The target was a bacterial Roadblock/LAMTOR2 domain-containing protein, with this sequence: MKNGLMEINETMGVWGSLICDNQGALLEDLTPPALNKATLENVSRHVLDIIGTIGEDLAGLHEVVLHYKQRKVFAVDIQQAILIVICTPSVDIPLLRMSVNVVLARWQSDPKIQKQFEKAFVERV

The starting binder was a 124-residue nanobody: QVQLVESVGGLVQPGDSLRLSCAASGPTFDDYNFAWFRQVPGKEREFVSHILWDGETDYADSVEGRFTISRDSAKRTVYLQMNTLAPEDTAAYYCAAAPRNHVAPYLESVIESWGQGTLVTVSS

Backbone model:
Amino acid sequence: MKNGLMEINETMGVWGSLICDNQGALLEDLTPPALNKATLENVSRHVLDIIGTIGEDLAGLHEVVLHYKQRKVFAVDIQQAILIVICTPSVDIPLLRMSVNVVLARWQSDPKIQKQFEKAFVERV
Amino acid sequence: QVQLVESVGGLVQPGDSLRLSCAASGPTFDDYNFAWFRQVPGKEREFVSHILWDGETDYADSVEGRFTISRDSAKRTVYLQMNTLAPEDTAAYYCAAAPRNHVAPYLESVIESWGQGTLVTVSS
């Protein structure tokens, strides 16, 4: 997963990225070192709360863009997990989506990555 | 491409301080984010600190509280103030630059230009 996050973070305007489970627990991250795990899990829970509220009203929602004064957050529901990308406000969302989709396709076809997602799922049931 | 030249490093004692400078020449200084990396022989190069065009800074856990990165646009220079040096800080230190729109200069893959490195030795 880390190599996929690295590829996402090489996109212009991307500051960092992370993956959490559906409970907001951090699975993997690639962010500036000053961001600690507790901060990342707080961001994850906040994003999950928003997605949960919006998803109930909008069936089939797979991605959301959250606009803040100093950051833009691109979140993608990948069913087993949530991918969260933290960006500058000026990030090119279409370009970012393309980079994310390449990485997600690679993960979908990688048995080692699918095993990592399955391991996270066991704790949900 | 921006060209980067680090100051001469040095041999110091544990507990000493040392300031490295990195002179940037070429394109507009304010269009770059800068970082310091270091490499111990036999190990992979590792991130030390970065400073973005807007002054936002970050540090590796191993140096936070001891090292301070800064930039001076008038002098076209980036600094690394290293305090409370220890033998594990012994390494070749590299200045690095990424274009302003690549805001993750802690990743080597976004670095456009590297300095040639300068050796800092902290005797045991």

Residues were numbered sequentially along each chain, not by an antibody convention. The target's site ran from a helix (Met6, Asn9, Glu10) through a loop (Thr11 to Val14) into a strand at Trp15, and also took in Leu30 to Ala34, Arg71 and Thr88. The nanobody met it mainly through its CDR3 loop, with support from CDR2 and framework Phe47. All structures and outcomes here were computed predictions, not measurements. Each candidate was built on the best design so far, the incumbent, and compared with it.

The first candidate combined V103H and L107W, a change predicted to reduce affinity sharply. Binder Val103 had nestled against target Gly13, Val14, Trp15 and Thr88, and binder Leu107 against Met6, Asn9 and Leu30. The variant could not be placed reliably on the target. Either larger ring may have crowded the interface.

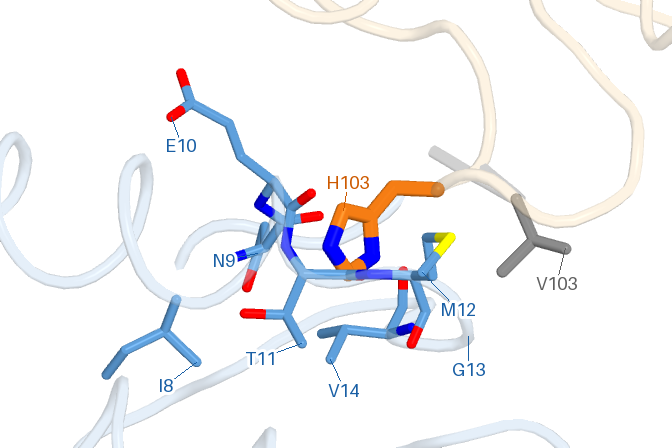
V103H, overlaid on the incumbent's pose near target Ile8 to Val14, with the old side chain gray, the new one orange and target residues blue. Each close-up shows one of several predicted models, with close polar atoms joined by dashes; the discussion ignores those that don't recur across predictions.

For the N101V, H102R candidate, predicted affinity declined steeply. Both original residues had touched target Met12, while binder Asn101 made a backbone-to-backbone hydrogen bond with Gly13 and binder His102 bonded to the backbone of Glu10. No dependable complex emerged to show which swap was responsible.

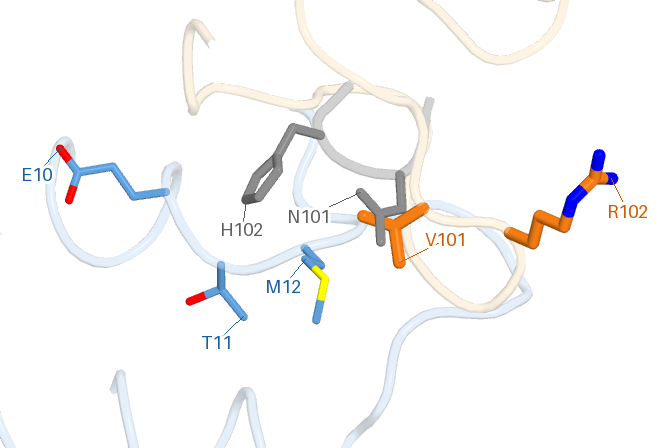
N101V and H102R, overlaid on the incumbent's pose near target Glu10, Thr11 and Met12.

Following D58V and Y106V, the complex showed severely impaired predicted binding. Binder Asp58 had lain along target Pro32 to Ala34, hydrogen-bonding to the Ala34 backbone. Binder Tyr106 had covered target Leu30 to Pro32 and bonded to Asn9 and the Trp15 backbone. Valine side chains could supply none of these hydrogen bonds, and the binding mode became uncertain.

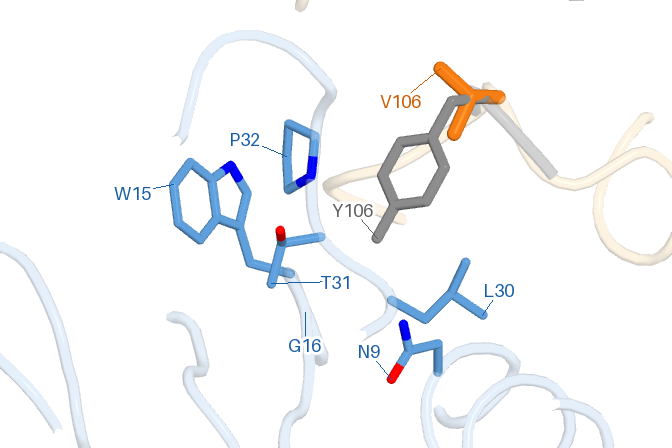
Y106V, overlaid on the incumbent's pose near target Asn9, Trp15 and Leu30 to Pro32.

As a variant of the incumbent, Y106F was predicted to be a far weaker binder. Phenylalanine kept the ring and lacked only the hydroxyl, yet no trustworthy placement remained. This suggested that the hydrogen bonds to target Asn9 and Trp15 anchored the loop.

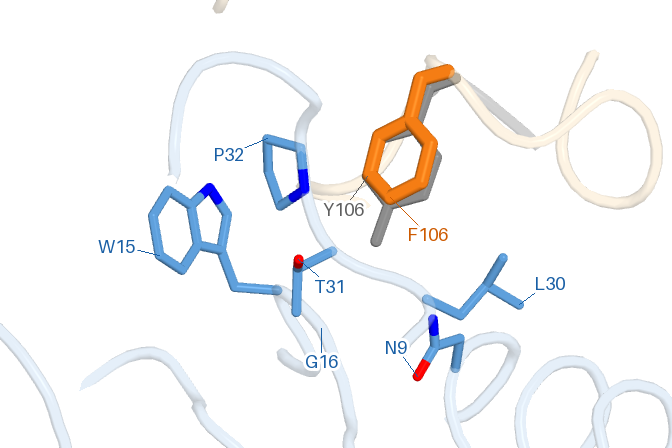
Y106F beside target Asn9, Trp15 and Leu30 to Pro32.

The pairing of D58E and V103L was a computed regression from the incumbent. Binder Glu58 touched only target Pro32, losing the hydrogen bond to Ala34. Binder Leu103 kept Gly13 and Thr88 but lost Val14 and Trp15, and binder Tyr106 lost contact with Leu30. The longer side chains preserved their chemistry, but one or both apparently fitted less well.

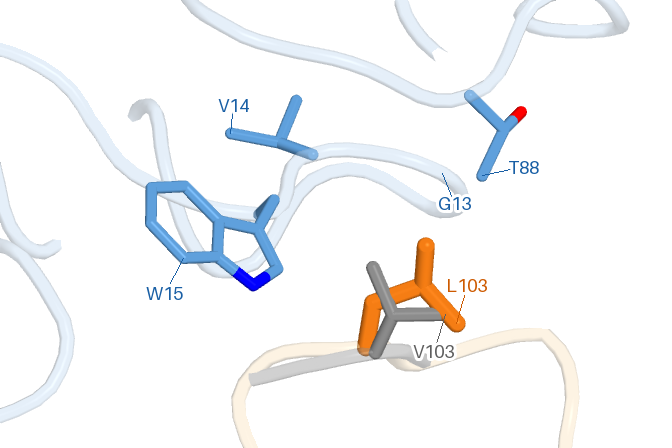
V103L beside target Gly13, Val14, Trp15 and Thr88.

Together, V103I and A104L were a strongly affinity-reducing change in the prediction. Binder Ala104 had only grazed target Asn9, Val14 and Trp15, next to the closely seated Val103. Enlarging both may have overfilled the space, although the modelled complex was too uncertain to confirm it.

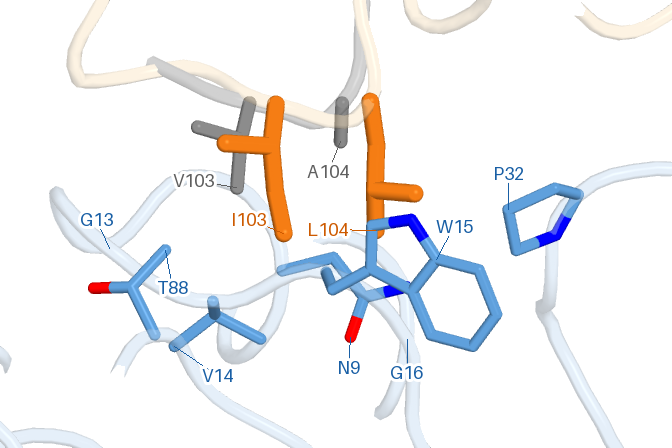
V103I and A104L, overlaid on the incumbent's pose near target Asn9, Gly13 to Gly16 and Thr88.

For V103I alone, computed affinity fell sharply. A single added carbon left the binder without a credible orientation, implying little spare room against target Gly13 to Trp15 and Thr88. Shape probably mattered too, since the candidate carrying the equally large leucine had stayed in place.

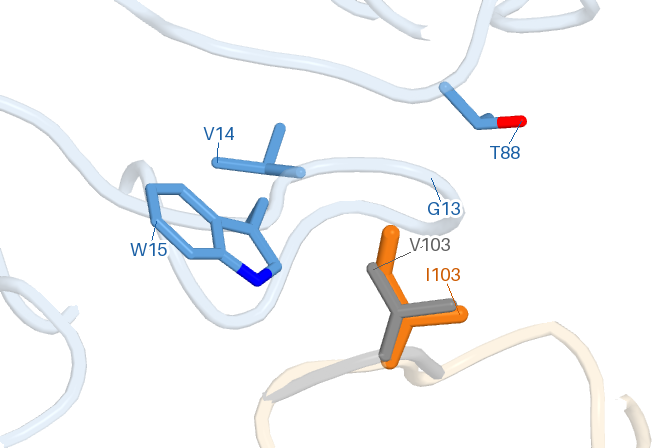
V103I beside target Gly13, Val14, Trp15 and Thr88.

Following Y106V alone, modelled binding was greatly impaired. Valine removed both the ring that had covered target Leu30 to Pro32 and its hydrogen-bonding hydroxyl, and no reliable complex resulted. This swap was therefore damaging even without D58V.

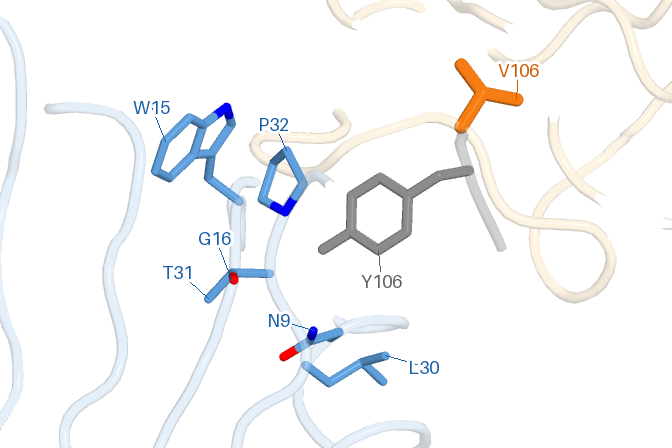
Y106V, overlaid on the incumbent's pose near target Asn9, Trp15 and Leu30 to Pro32.

The candidate with V103P and S109G was predicted to be a stronger binder and became the incumbent. Binder Pro103 retained valine's contacts with target Gly13, Val14, Trp15 and Thr88. Binder Gly109 gave up serine's hydrogen bond to Glu10 and merely brushed that residue. Compact proline may have stiffened the loop, or glycine may have eased a backbone turn, but neither was tested alone.

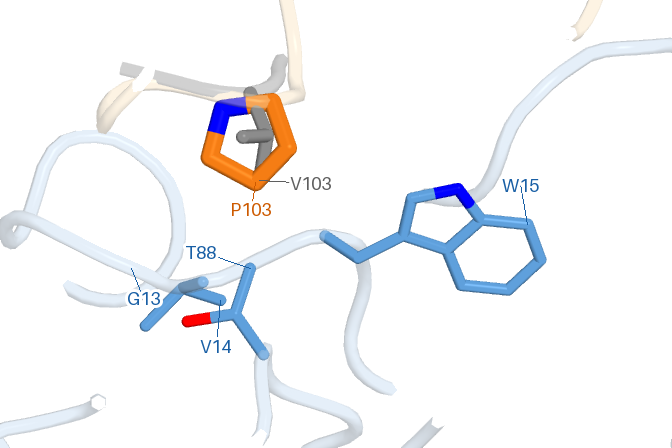
V103P beside target Gly13, Val14, Trp15 and Thr88.

A104G was a large predicted regression from this new incumbent. Alanine's faint contacts with target Asn9, Val14 and Trp15 did not explain why the binder could no longer be placed convincingly. Losing the methyl group may have made the loop too flexible.

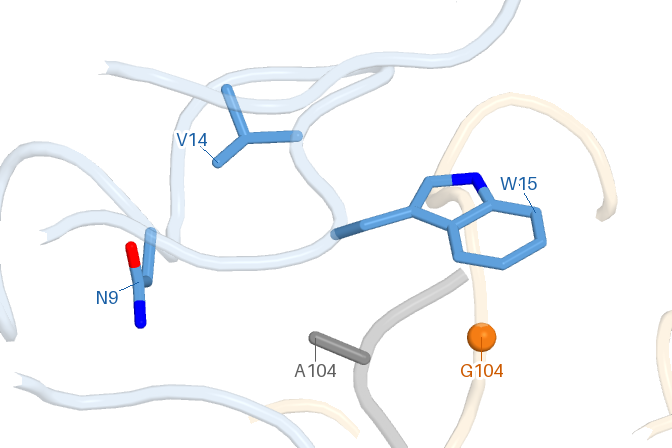
A104G beside target Asn9, Val14 and Trp15.

V110T was computed to be a roughly affinity-neutral change and was not kept. Threonine rested against target Glu10 as the similarly shaped valine had, suggesting that this binder position tolerated some polarity.

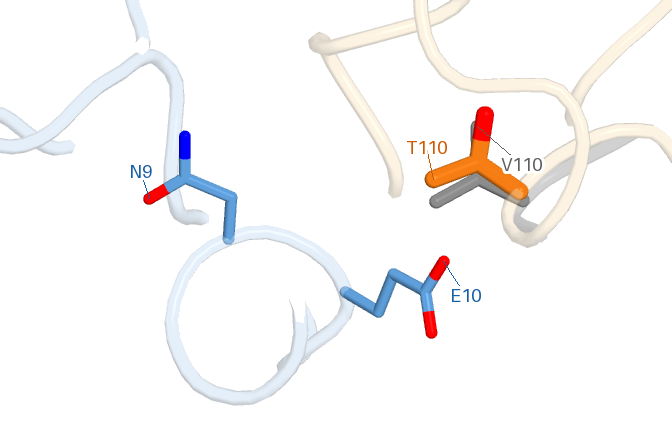
V110T beside target Asn9 and Glu10.

For H102F, predicted affinity improved, and the swap was carried forward. In the incumbent, binder His102 had leaned only on target Met12, whereas phenylalanine spanned Glu10, Thr11 and Met12. Target Glu10 also gained a contact with binder Leu107 and a hydrogen bond from the Gly109 backbone. The larger, less polar ring probably covered this stretch more fully and helped CDR3 settle.

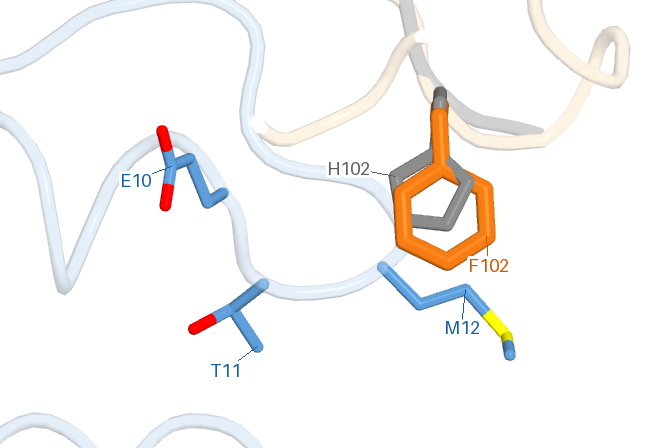
H102F beside target Glu10, Thr11 and Met12.

Following F102Y, predicted binding was essentially unchanged, so phenylalanine stayed. Tyrosine still lay against target Thr11 and Met12, though not Glu10. Its hydroxyl added no hydrogen bond to the target, suggesting that the ring did the useful work.

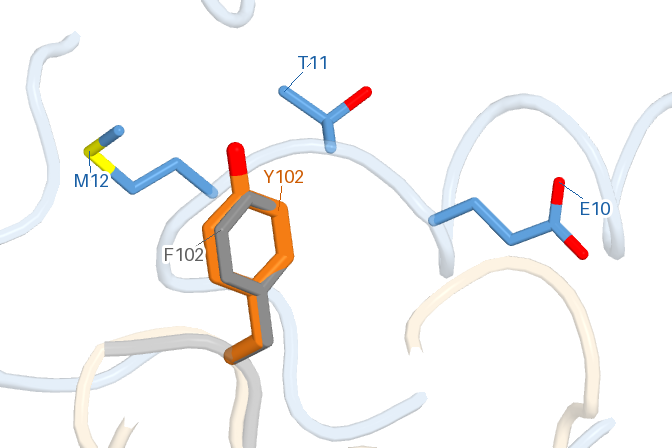
F102Y beside target Glu10, Thr11 and Met12.

The Y59W candidate was modelled as a stronger binder and replaced the incumbent. In CDR2, Tyr59 had scarcely reached target Pro33. Tryptophan pressed against target Ala34, and the two backbones formed a hydrogen bond. Because that bond used no side-chain atoms, the larger ring presumably encouraged it by repositioning the main chain.

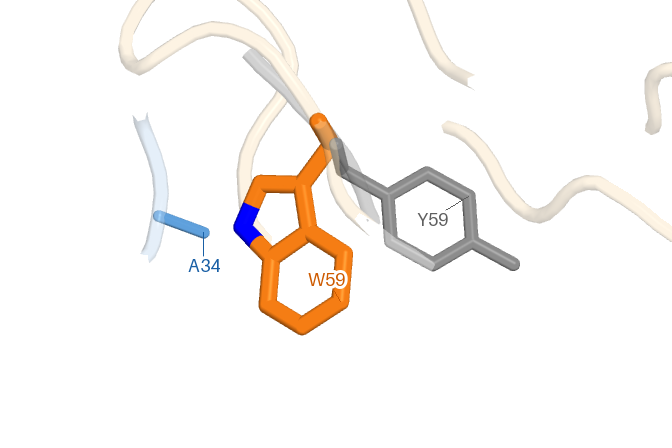
Y59W beside target Ala34.

P103M with A104D was a large computed regression from the incumbent. A long, flexible methionine replaced the proline seated against target Gly13 to Trp15 and Thr88, while aspartate brought charge beside Val14 and Trp15. Crowding or a buried charge could have been responsible, but there was no reliable structure to distinguish them.

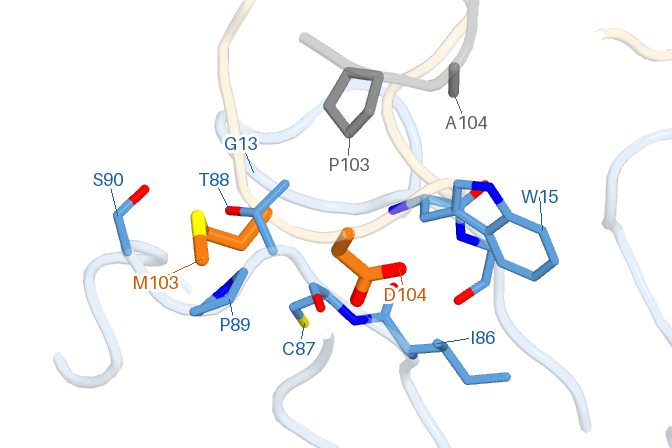
P103M and A104D, overlaid on the incumbent's pose near target Gly13, Trp15 and Ile86 to Ser90.

Made on the current incumbent, Y106F was predicted to reduce affinity greatly. Binder Tyr106 now covered target Leu30 to Pro33 and still bonded to Asn9 and the Trp15 backbone. Without its hydroxyl, the placement again became uncertain, so the gains elsewhere had evidently not made it dispensable.

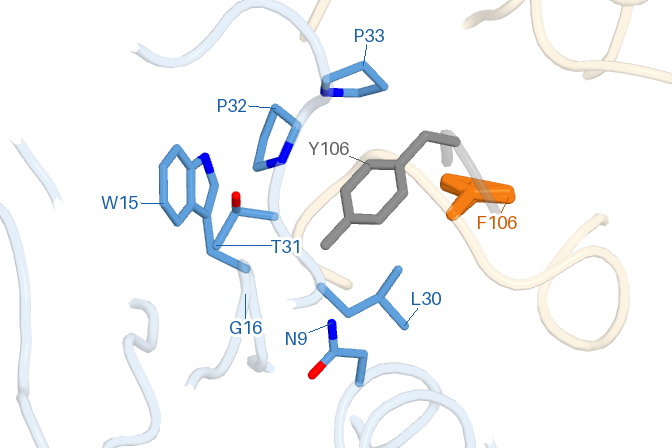
Y106F, overlaid on the incumbent's pose near target Asn9, Trp15 and Leu30 to Pro33.

The best design overall carried Y59W, H102F, V103P and S109G. It was predicted to bind far better than the starting nanobody, through a confidently modelled interface. Its sequence was: QVQLVESVGGLVQPGDSLRLSCAASGPTFDDYNFAWFRQVPGKEREFVSHILWDGETDWADSVEGRFTISRDSAKRTVYLQMNTLAPEDTAAYYCAAAPRNFPAPYLEGVIESWGQGTLVTVSS

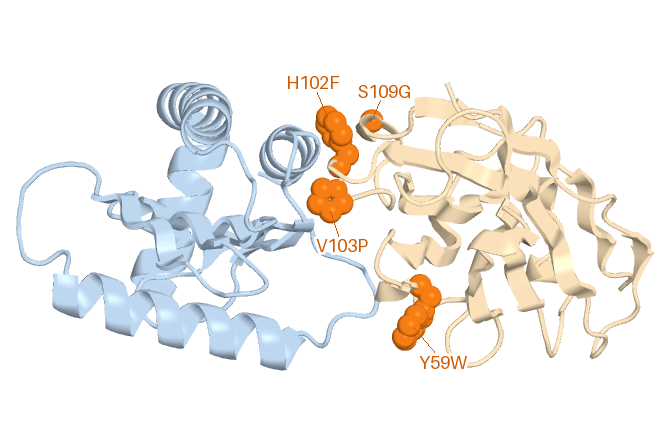
The final complex, with the target pale blue, the binder pale orange and the side chains changed from the start as orange spheres.

The predictions favored a binder anchored by tyrosine at 106, with its ring against target Leu30 to Pro33 and hydrogen bonds to Asn9 and Trp15. Nearby, they favored phenylalanine or tyrosine at binder position 102 over target Thr11 and Met12, a compact residue at 103 (proline, tested with glycine at 109), and alanine at 104. In CDR2, Asp58 and Trp59 held the target's backbone at Ala34. Binder Leu107 against the helix, Phe47 against Pro33 and the Glu56 salt bridge to Arg71 completed the main contacts, though none was tested alone. The changes to avoid were removing the hydroxyl at 106, enlarging 103 and putting glycine at 104. Bulk or charge at 104 and tryptophan at 107 also looked unfavorable, but were tried only alongside other swaps.